Researcher: The target, a hydrogen dehydrogenase (NADP(+)) from Erysipelotrichaceae or possibly one domain of it, has a lone tryptophan near its C terminus.

Its sequence is MRDGESDYRVIVGMATCGIAAGARPVLNALVNEAAQGGYSCIIAQTGCIGMCTLEPIVEVFDKDGAKTTYVLVTAEKAIEIMREHVANGKIVEKYTIGTVKKQGDIKWKDYMH

The three-helix minibinder starts as SLADALIIETMQRTVKGIQMVLAVIEKGMLKMTVAELKREARRHARHLARELFAENGLSSARALRIMDRMVDRFFRDNYDEIASRIN

Backbone model:
């Protein structure tokens, strides 16, 4: 019984446009790096995470459940994300879209009326 | 109606996607024109509508026409802000 502990989770968007943008090499790089480094993390794939122009998209969930979204990820960037973020707990700020809570100033709520 | 709710959800998710792309552009990670962003947003909105309607056993044909109009209106009504953030 593994009470109170959760592994890092690393999710790769594998929708059609993600695959075309190179998500498979990214997934392979993540799996290979985890295996070689002996990382205790769950690597999985999912469908559409965001707009195709941002693919490949990689989401990292830390042990507390905090989500970091990395965009335009290459195989090399994926390895860096694993080494810095998953292994050492250091977010790779230059590959993420900064503060997630400041995703824009456009008021969209009134637009539906 | 369920169809109306799915249309609203589709547009909400599309706007969030647009905001993500604008944030990426502002960080210098991507460069797009307003026309290119609008084209991508229309493609994305249609894709999401097809998925959401299919998951609920509904035909999406009417919804796709509505999504095109809503995306056009969004870019018309917010053009100055979007253009400013891209440039």
């Amino acid at each position: 019984m593994r009470d109170g502990e959760s592994d890092y989770r690393v999710i790769v968007g594998m929708a059609t446009c993600g695959i075309a943008a190179g998500a498979r090499p990214v997934l392979n790089a993540l799996v290979n790096e985890a295996a070689q480094g002996g990382y205790s993390c769950i690597i999985a794939q999912t469908g559409c995470i965001g707009m195709c122009t941002l693919e490949p998209i990689v989401e990292v969930f830390d042990k507390d459940g905090a989500k970091t979204t990395y965009v335009l990820v290459t195989a090399e960037k994926a390895i860096e994300i694993m080494r810095e973020h998953v292994a050492n707990g250091k977010i790779v700020e230059k590959y993420t879209i900064g503060t997630v809570k400041k995703q824009g100033d456009i008021k969209w709520k009134d637009y539906m009326h | 109606s369920l169809a109306d709710a799915l249309i609203i959800e589709t547009m909400q998710r599309t706007v969030k996607g647009i905001q993500m792309v604008l944030a990426v552009i502002e960080k210098g990670m991507l460069k797009m024109t307003v026309a290119e962003l609008k084209r991508e947003a229309r493609r994305h909105a249609r894709h999401l509508a097809r998925e959401l309607f299919a998951e609920n056993g509904l035909s999406s044909a009417r919804a796709l026409r509505i999504m095109d109009r809503m995306v056009d209106r969004f870019f018309r009504d917010n053009y100055d802000e979007i253009a400013s953030r891209i440039n």

How is each mutant assessed?

Modeller: Against the baseline, the best design so far. The structures, and every verdict on stronger, weaker or unchanged binding, are computed rather than measured.

Researcher: What about L37R in the binder's second helix with F74A in its third?

Modeller: That mutant scores far below the baseline, with no reliable placement on the target. Leu37 originally grazes target Met51, while Phe74 rests against target Ile106 and Tyr111. Adding charge or removing the ring could each be responsible.

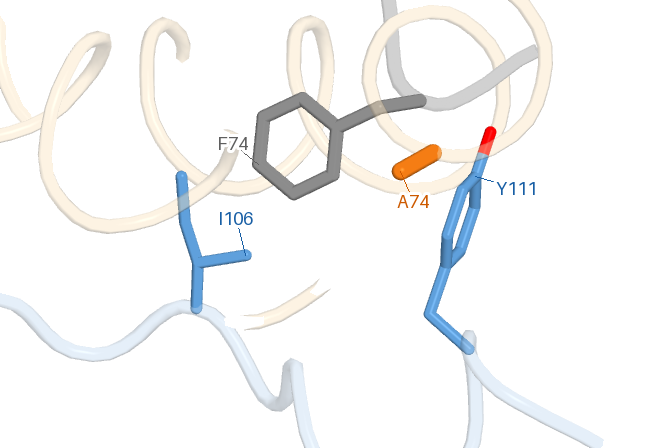
F74A beside target Ile106 and Tyr111, overlaid on the earlier pose, with the old side chain gray, the new orange and target residues blue. Here and below, any dashes link polar atoms that lie close in one sampled model; a bond that most other predictions lack is treated as absent in the text.

Researcher: And E81D, in the third helix?

Modeller: It comes out about level, so the baseline stays. Glu81 reaches target Ile106, while the shorter aspartate has no lasting partner, suggesting that contact matters little.

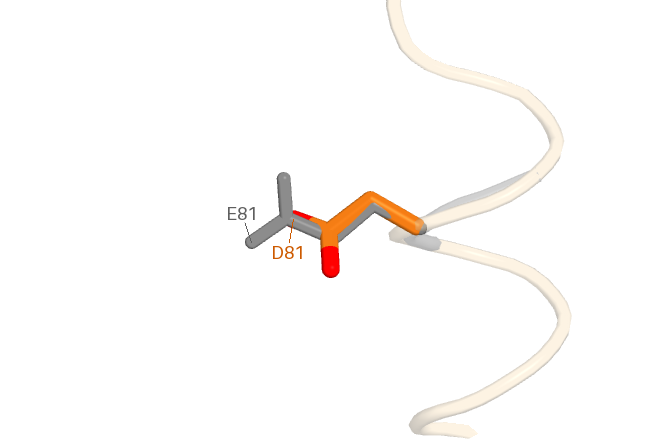
E81D, with the old binder overlaid on the new pose and no target residue near enough to draw.

Researcher: What does Q12E do in the first helix?

Modeller: It is predicted to bind more tightly and becomes the baseline. Both side chains lie against target Trp108, so the contacts don't explain the gain. The negative charge may suit neighbouring target Lys109.

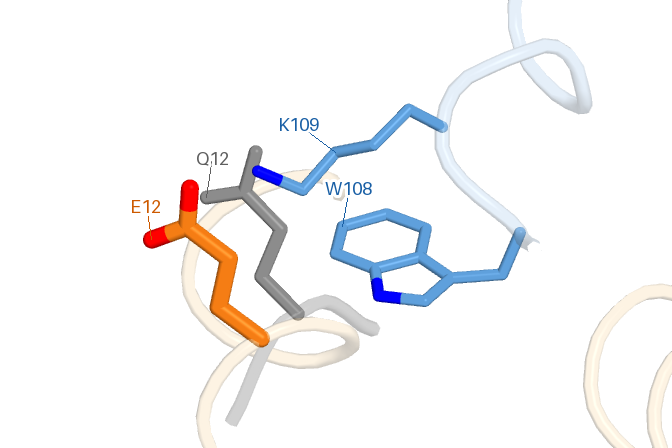
Q12E with target Trp108 and Lys109.

Researcher: How about I18R in the first helix, with M32Q in the following loop?

Modeller: The pair falls far behind in the prediction, and its position becomes uncertain. Ile18 and Met32 only brush target Met51 and Thr53, respectively. Polar replacements might disrupt the binder's own hydrophobic packing.

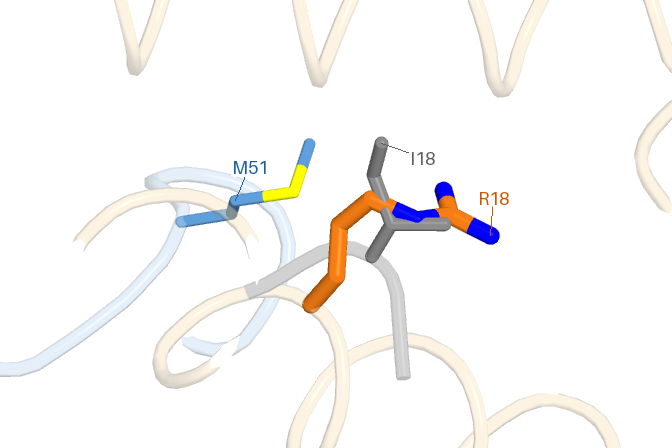
I18R near target Met51, overlaid on the earlier pose.

Researcher: And E40L, in the second helix?

Modeller: It scores below the baseline. Glu40 skims target Met51, whereas leucine settles against Met51 and Thr53. Binder Val21 loses Thr53, though, so the new contact may merely displace a useful one.

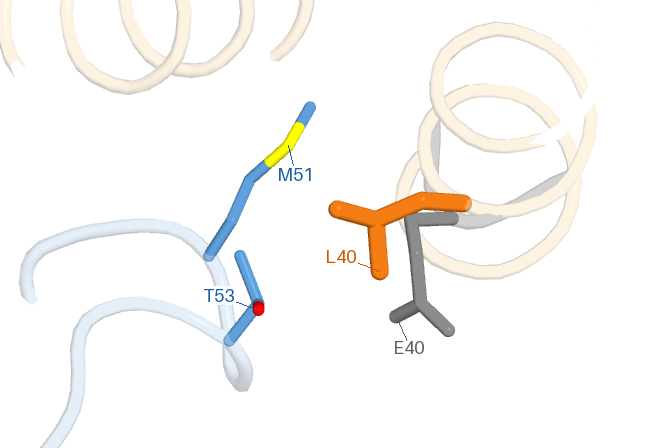
E40L with target Met51 and Thr53.

Researcher: What about V24F in the first helix and H44L in the second?

Modeller: Predicted binding is much weaker, with no dependable arrangement. Val24 nestles among target Leu54, Val71 and Ile97, and His44 meets target Met51. Phenylalanine may overfill that hydrophobic hollow, but the histidine's loss could matter too.

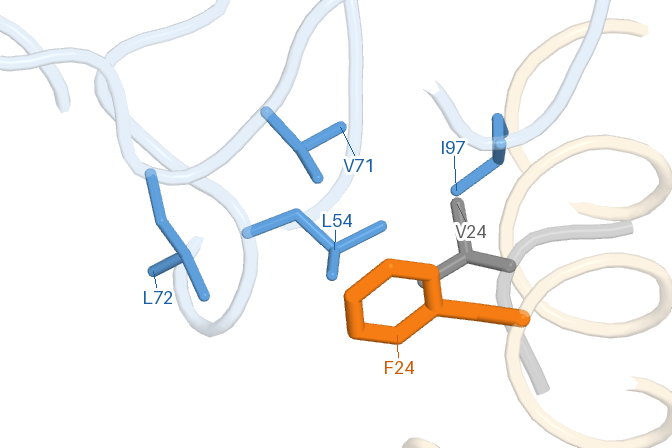
V24F with target Leu54, Val71, Leu72 and Ile97.

Researcher: Suppose E12Q is paired with R73E in the third helix?

Modeller: The mutant comes out behind in the prediction. Position 12 lets go of target Trp108, and position 73 loses its packing and backbone hydrogen bond with target Tyr111. Undoing Q12E probably contributes, and Glu73 might also be repelled by target Asp110.

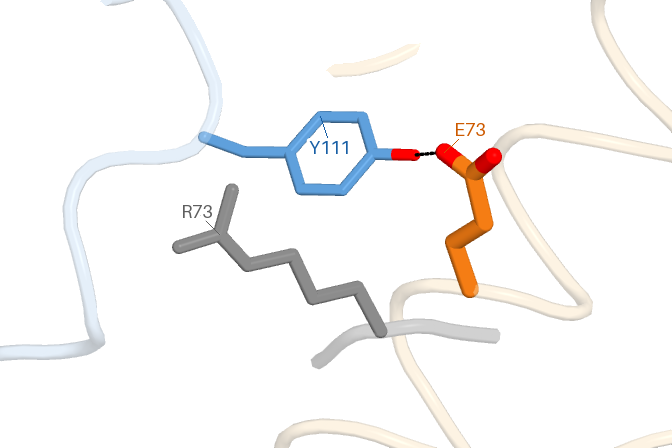
R73E with target Tyr111.

Researcher: And E40M with M70S in the third helix?

Modeller: Together they score far below the baseline. Met70 spans target Trp108, Tyr111 and Met112, but little serine only grazes Tyr111, plausibly leaving that hydrophobic surface uncovered. Met40 reaches target Thr53 while Val21 loses it, echoing the leucine, so both replacements are suspect.

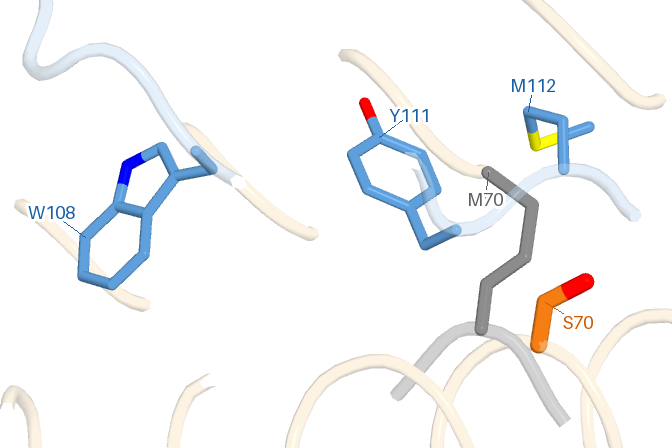
M70S with target Trp108, Tyr111 and Met112.

Researcher: What happens with I7L, early in the first helix?

Modeller: It is predicted to bind more weakly. Either isomer touches target Met112, but binder Asp77 loses its hydrogen bond to target Tyr111 while Asn78 gains one. That reshuffling doesn't clearly account for the decline.

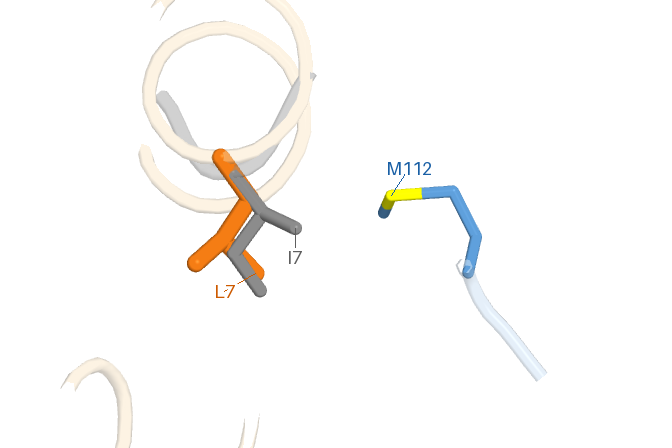
I7L with target Met112.

Researcher: How about L48R in the second helix and N78R in the third?

Modeller: They score below the baseline. Arg48 presses closer to target Cys48 than leucine does, but Arg78 gives up the asparagine's contact with target Ile106. The binder shifts, and its Asp4, Ile7 and Ile8 leave target Met112, perhaps because the long, charged side chains are hard to accommodate.

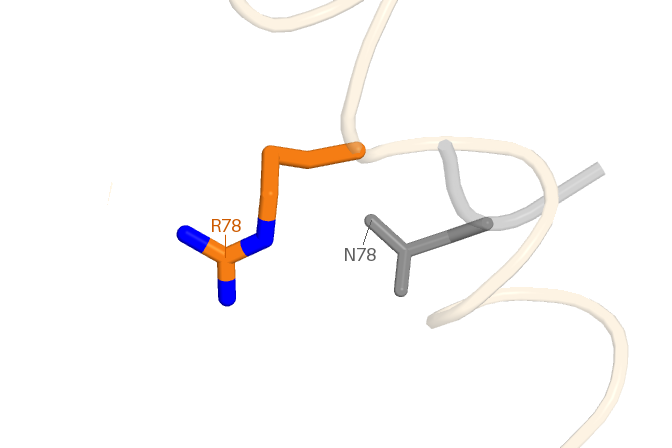
N78R, with the old binder overlaid on the new pose and no target residue within drawing range.

Researcher: And I66V with M70F, both in the third helix?

Modeller: This mutant comes out far ahead in the prediction and becomes the baseline, retaining Glu12. Phe70 keeps target Trp108 and Tyr111 but releases Met112, which Val66 meets although Ile66 has no stable contact. Binder Met11 also gains Tyr111 and Met112. A ring plausibly suits those aromatic neighbours, with the smaller valine making room, but neither replacement can be credited alone.

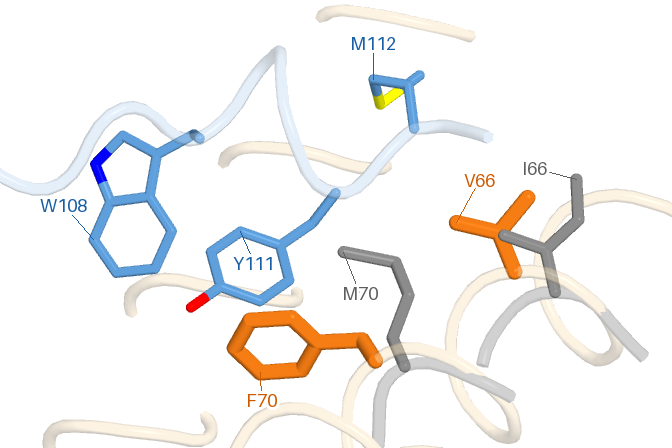
M70F and I66V with target Trp108, Tyr111 and Met112.

Researcher: What about A41S in the second helix, with N78Q?

Modeller: The score drops far below the new baseline. Serine, like alanine, just brushes target Met51. Gln78 hydrogen-bonds to target Tyr111, where Asn78 now has no regular partner. However, binder Met11 loses Tyr111 and Met112, and Glu12 loses a hydrogen bond the baseline makes to Trp108, apparently a poor exchange.

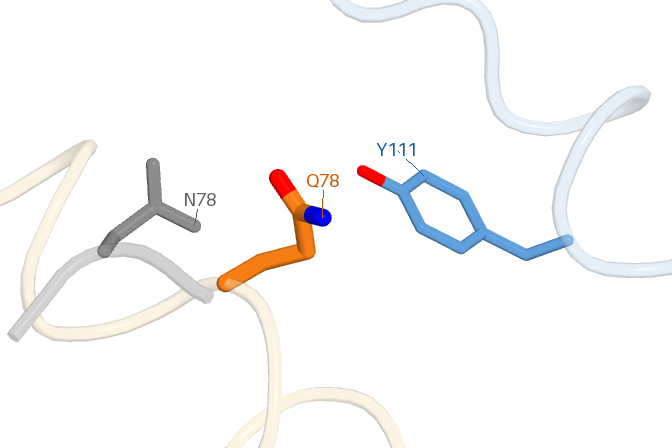
N78Q near target Tyr111, with the old binder overlaid on the new pose.

Researcher: And Q19T with A23V, in the first helix?

Modeller: They are predicted to bind far more weakly. Along the target's loop, position 19 trades Lys101 and Gln103 for Ile106, and position 23 moves from Val100 to Ile97. Binder Asp4 and Ile7 also lose target Met112. The branched side chains may fit that loop poorly, disturbing the helix's seating.

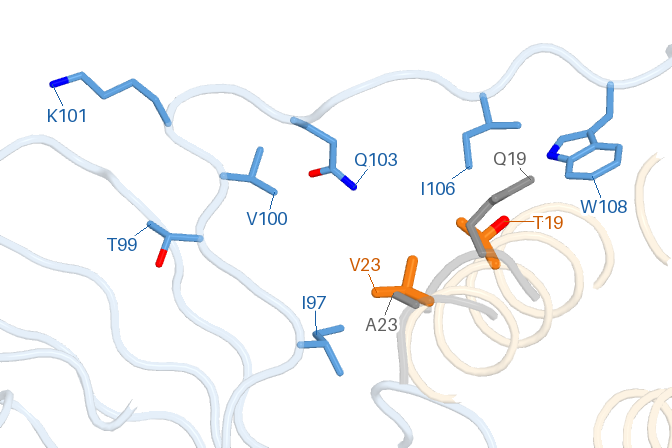
Q19T and A23V with target residues including Ile97, Val100, Lys101, Gln103 and Ile106.

Researcher: How does Q19L fare with neighbouring M20I?

Modeller: It lands far behind in the prediction. Leu19 likewise swaps target Lys101 and Gln103 for Ile106. Ile20 keeps target Leu54 and Ile97 but misses Gly50 and Val100, which methionine reaches. Long, flexible side chains seem preferable here, though the two effects aren't separated.

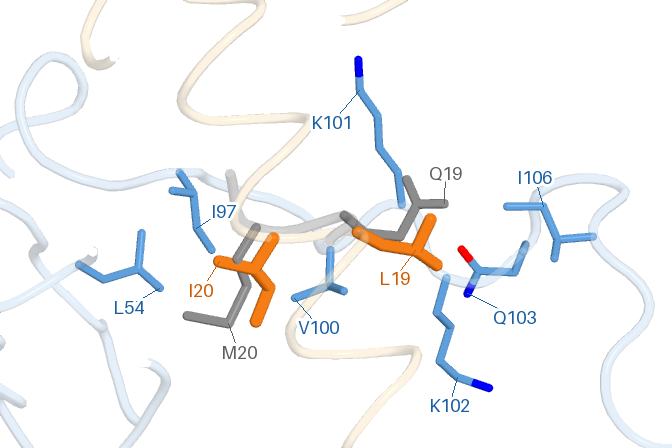
M20I and Q19L with target residues including Leu54, Ile97, Val100, Lys101, Gln103 and Ile106.

Researcher: What about M11Y in the first helix, with V66F?

Modeller: That scores well below the baseline, a large drop. Tyr11 keeps target Trp108 and Tyr111 and hydrogen-bonds to Trp108's backbone, but loses Met112, which Phe66 touches as valine does. Binder Ile8 slips off Trp108, and Glu12's hydrogen bond disappears. Extra rings probably crowd this patch.

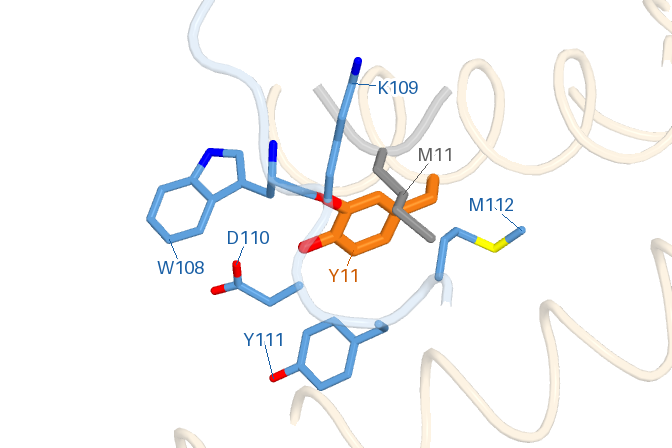
M11Y with target Trp108, Lys109, Asp110, Tyr111 and Met112.

Researcher: And A41I?

Modeller: It is predicted to bind much more weakly. Isoleucine makes fuller contact with target Met51 than alanine, yet binder Asp4, Met11 and Val15 lose target Met112, Tyr111 and Gln103, respectively. The added bulk may lever the binder out of position.

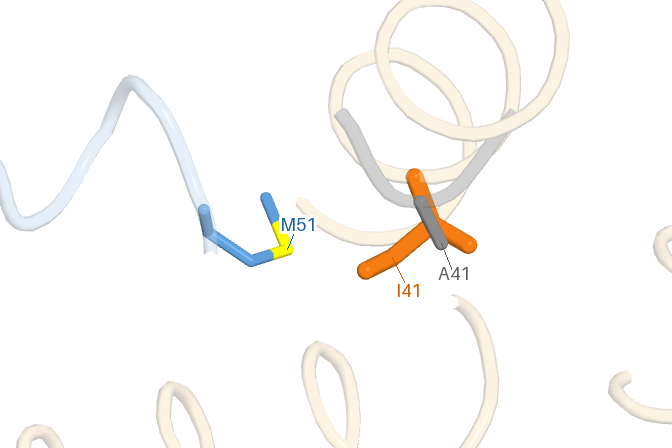
A41I with target Met51.

Researcher: Which design is best overall?

Modeller: The one carrying Q12E, I66V and M70F, which scores far above the start and has a confidently predicted interface.

Its sequence is SLADALIIETMERTVKGIQMVLAVIEKGMLKMTVAELKREARRHARHLARELFAENGLSSARALRVMDRFVDRFFRDNYDEIASRIN

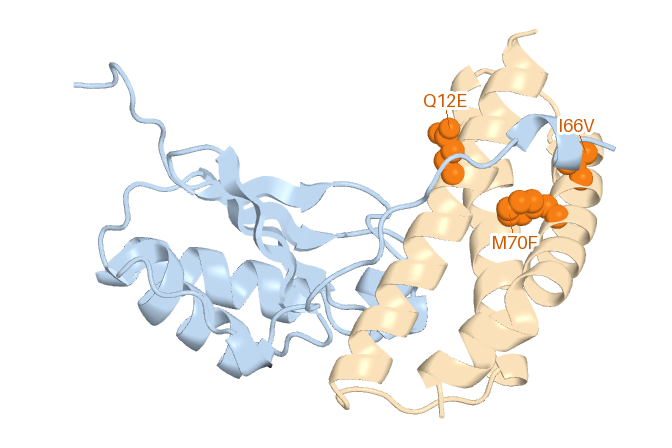
The final complex, with the target pale blue, the binder pale orange and the side chains changed by Q12E, I66V and M70F as orange spheres.

Researcher: What does this target want from a binder?

Modeller: The predictions favor covering two largely hydrophobic patches. At target Trp108, Tyr111 and Met112, they favor binder Phe70 paired with small Val66, flexible Met11 and branched Ile7. Around the rim, Glu12 hydrogen-bonds to Trp108, Arg73 to the Asp110 backbone and Asp77 to Tyr111.

At target Met51, Leu54, Val71 and Ile97, the preferred design uses long Met20 and compact Val21 and Val24, with His44 against Met51. Gln19, Ala23 and Lys27 follow the adjoining target loop. Several of these preferences rest on paired replacements or modelled contacts alone, so they are tentative.

The predictions argue against hydrophobic replacements at binder position 40, bulk at 41 and, less certainly, a tiny residue at 70 or extra rings at 11, 24 and 66. They disfavor gaining a local contact at the expense of the fit across both patches.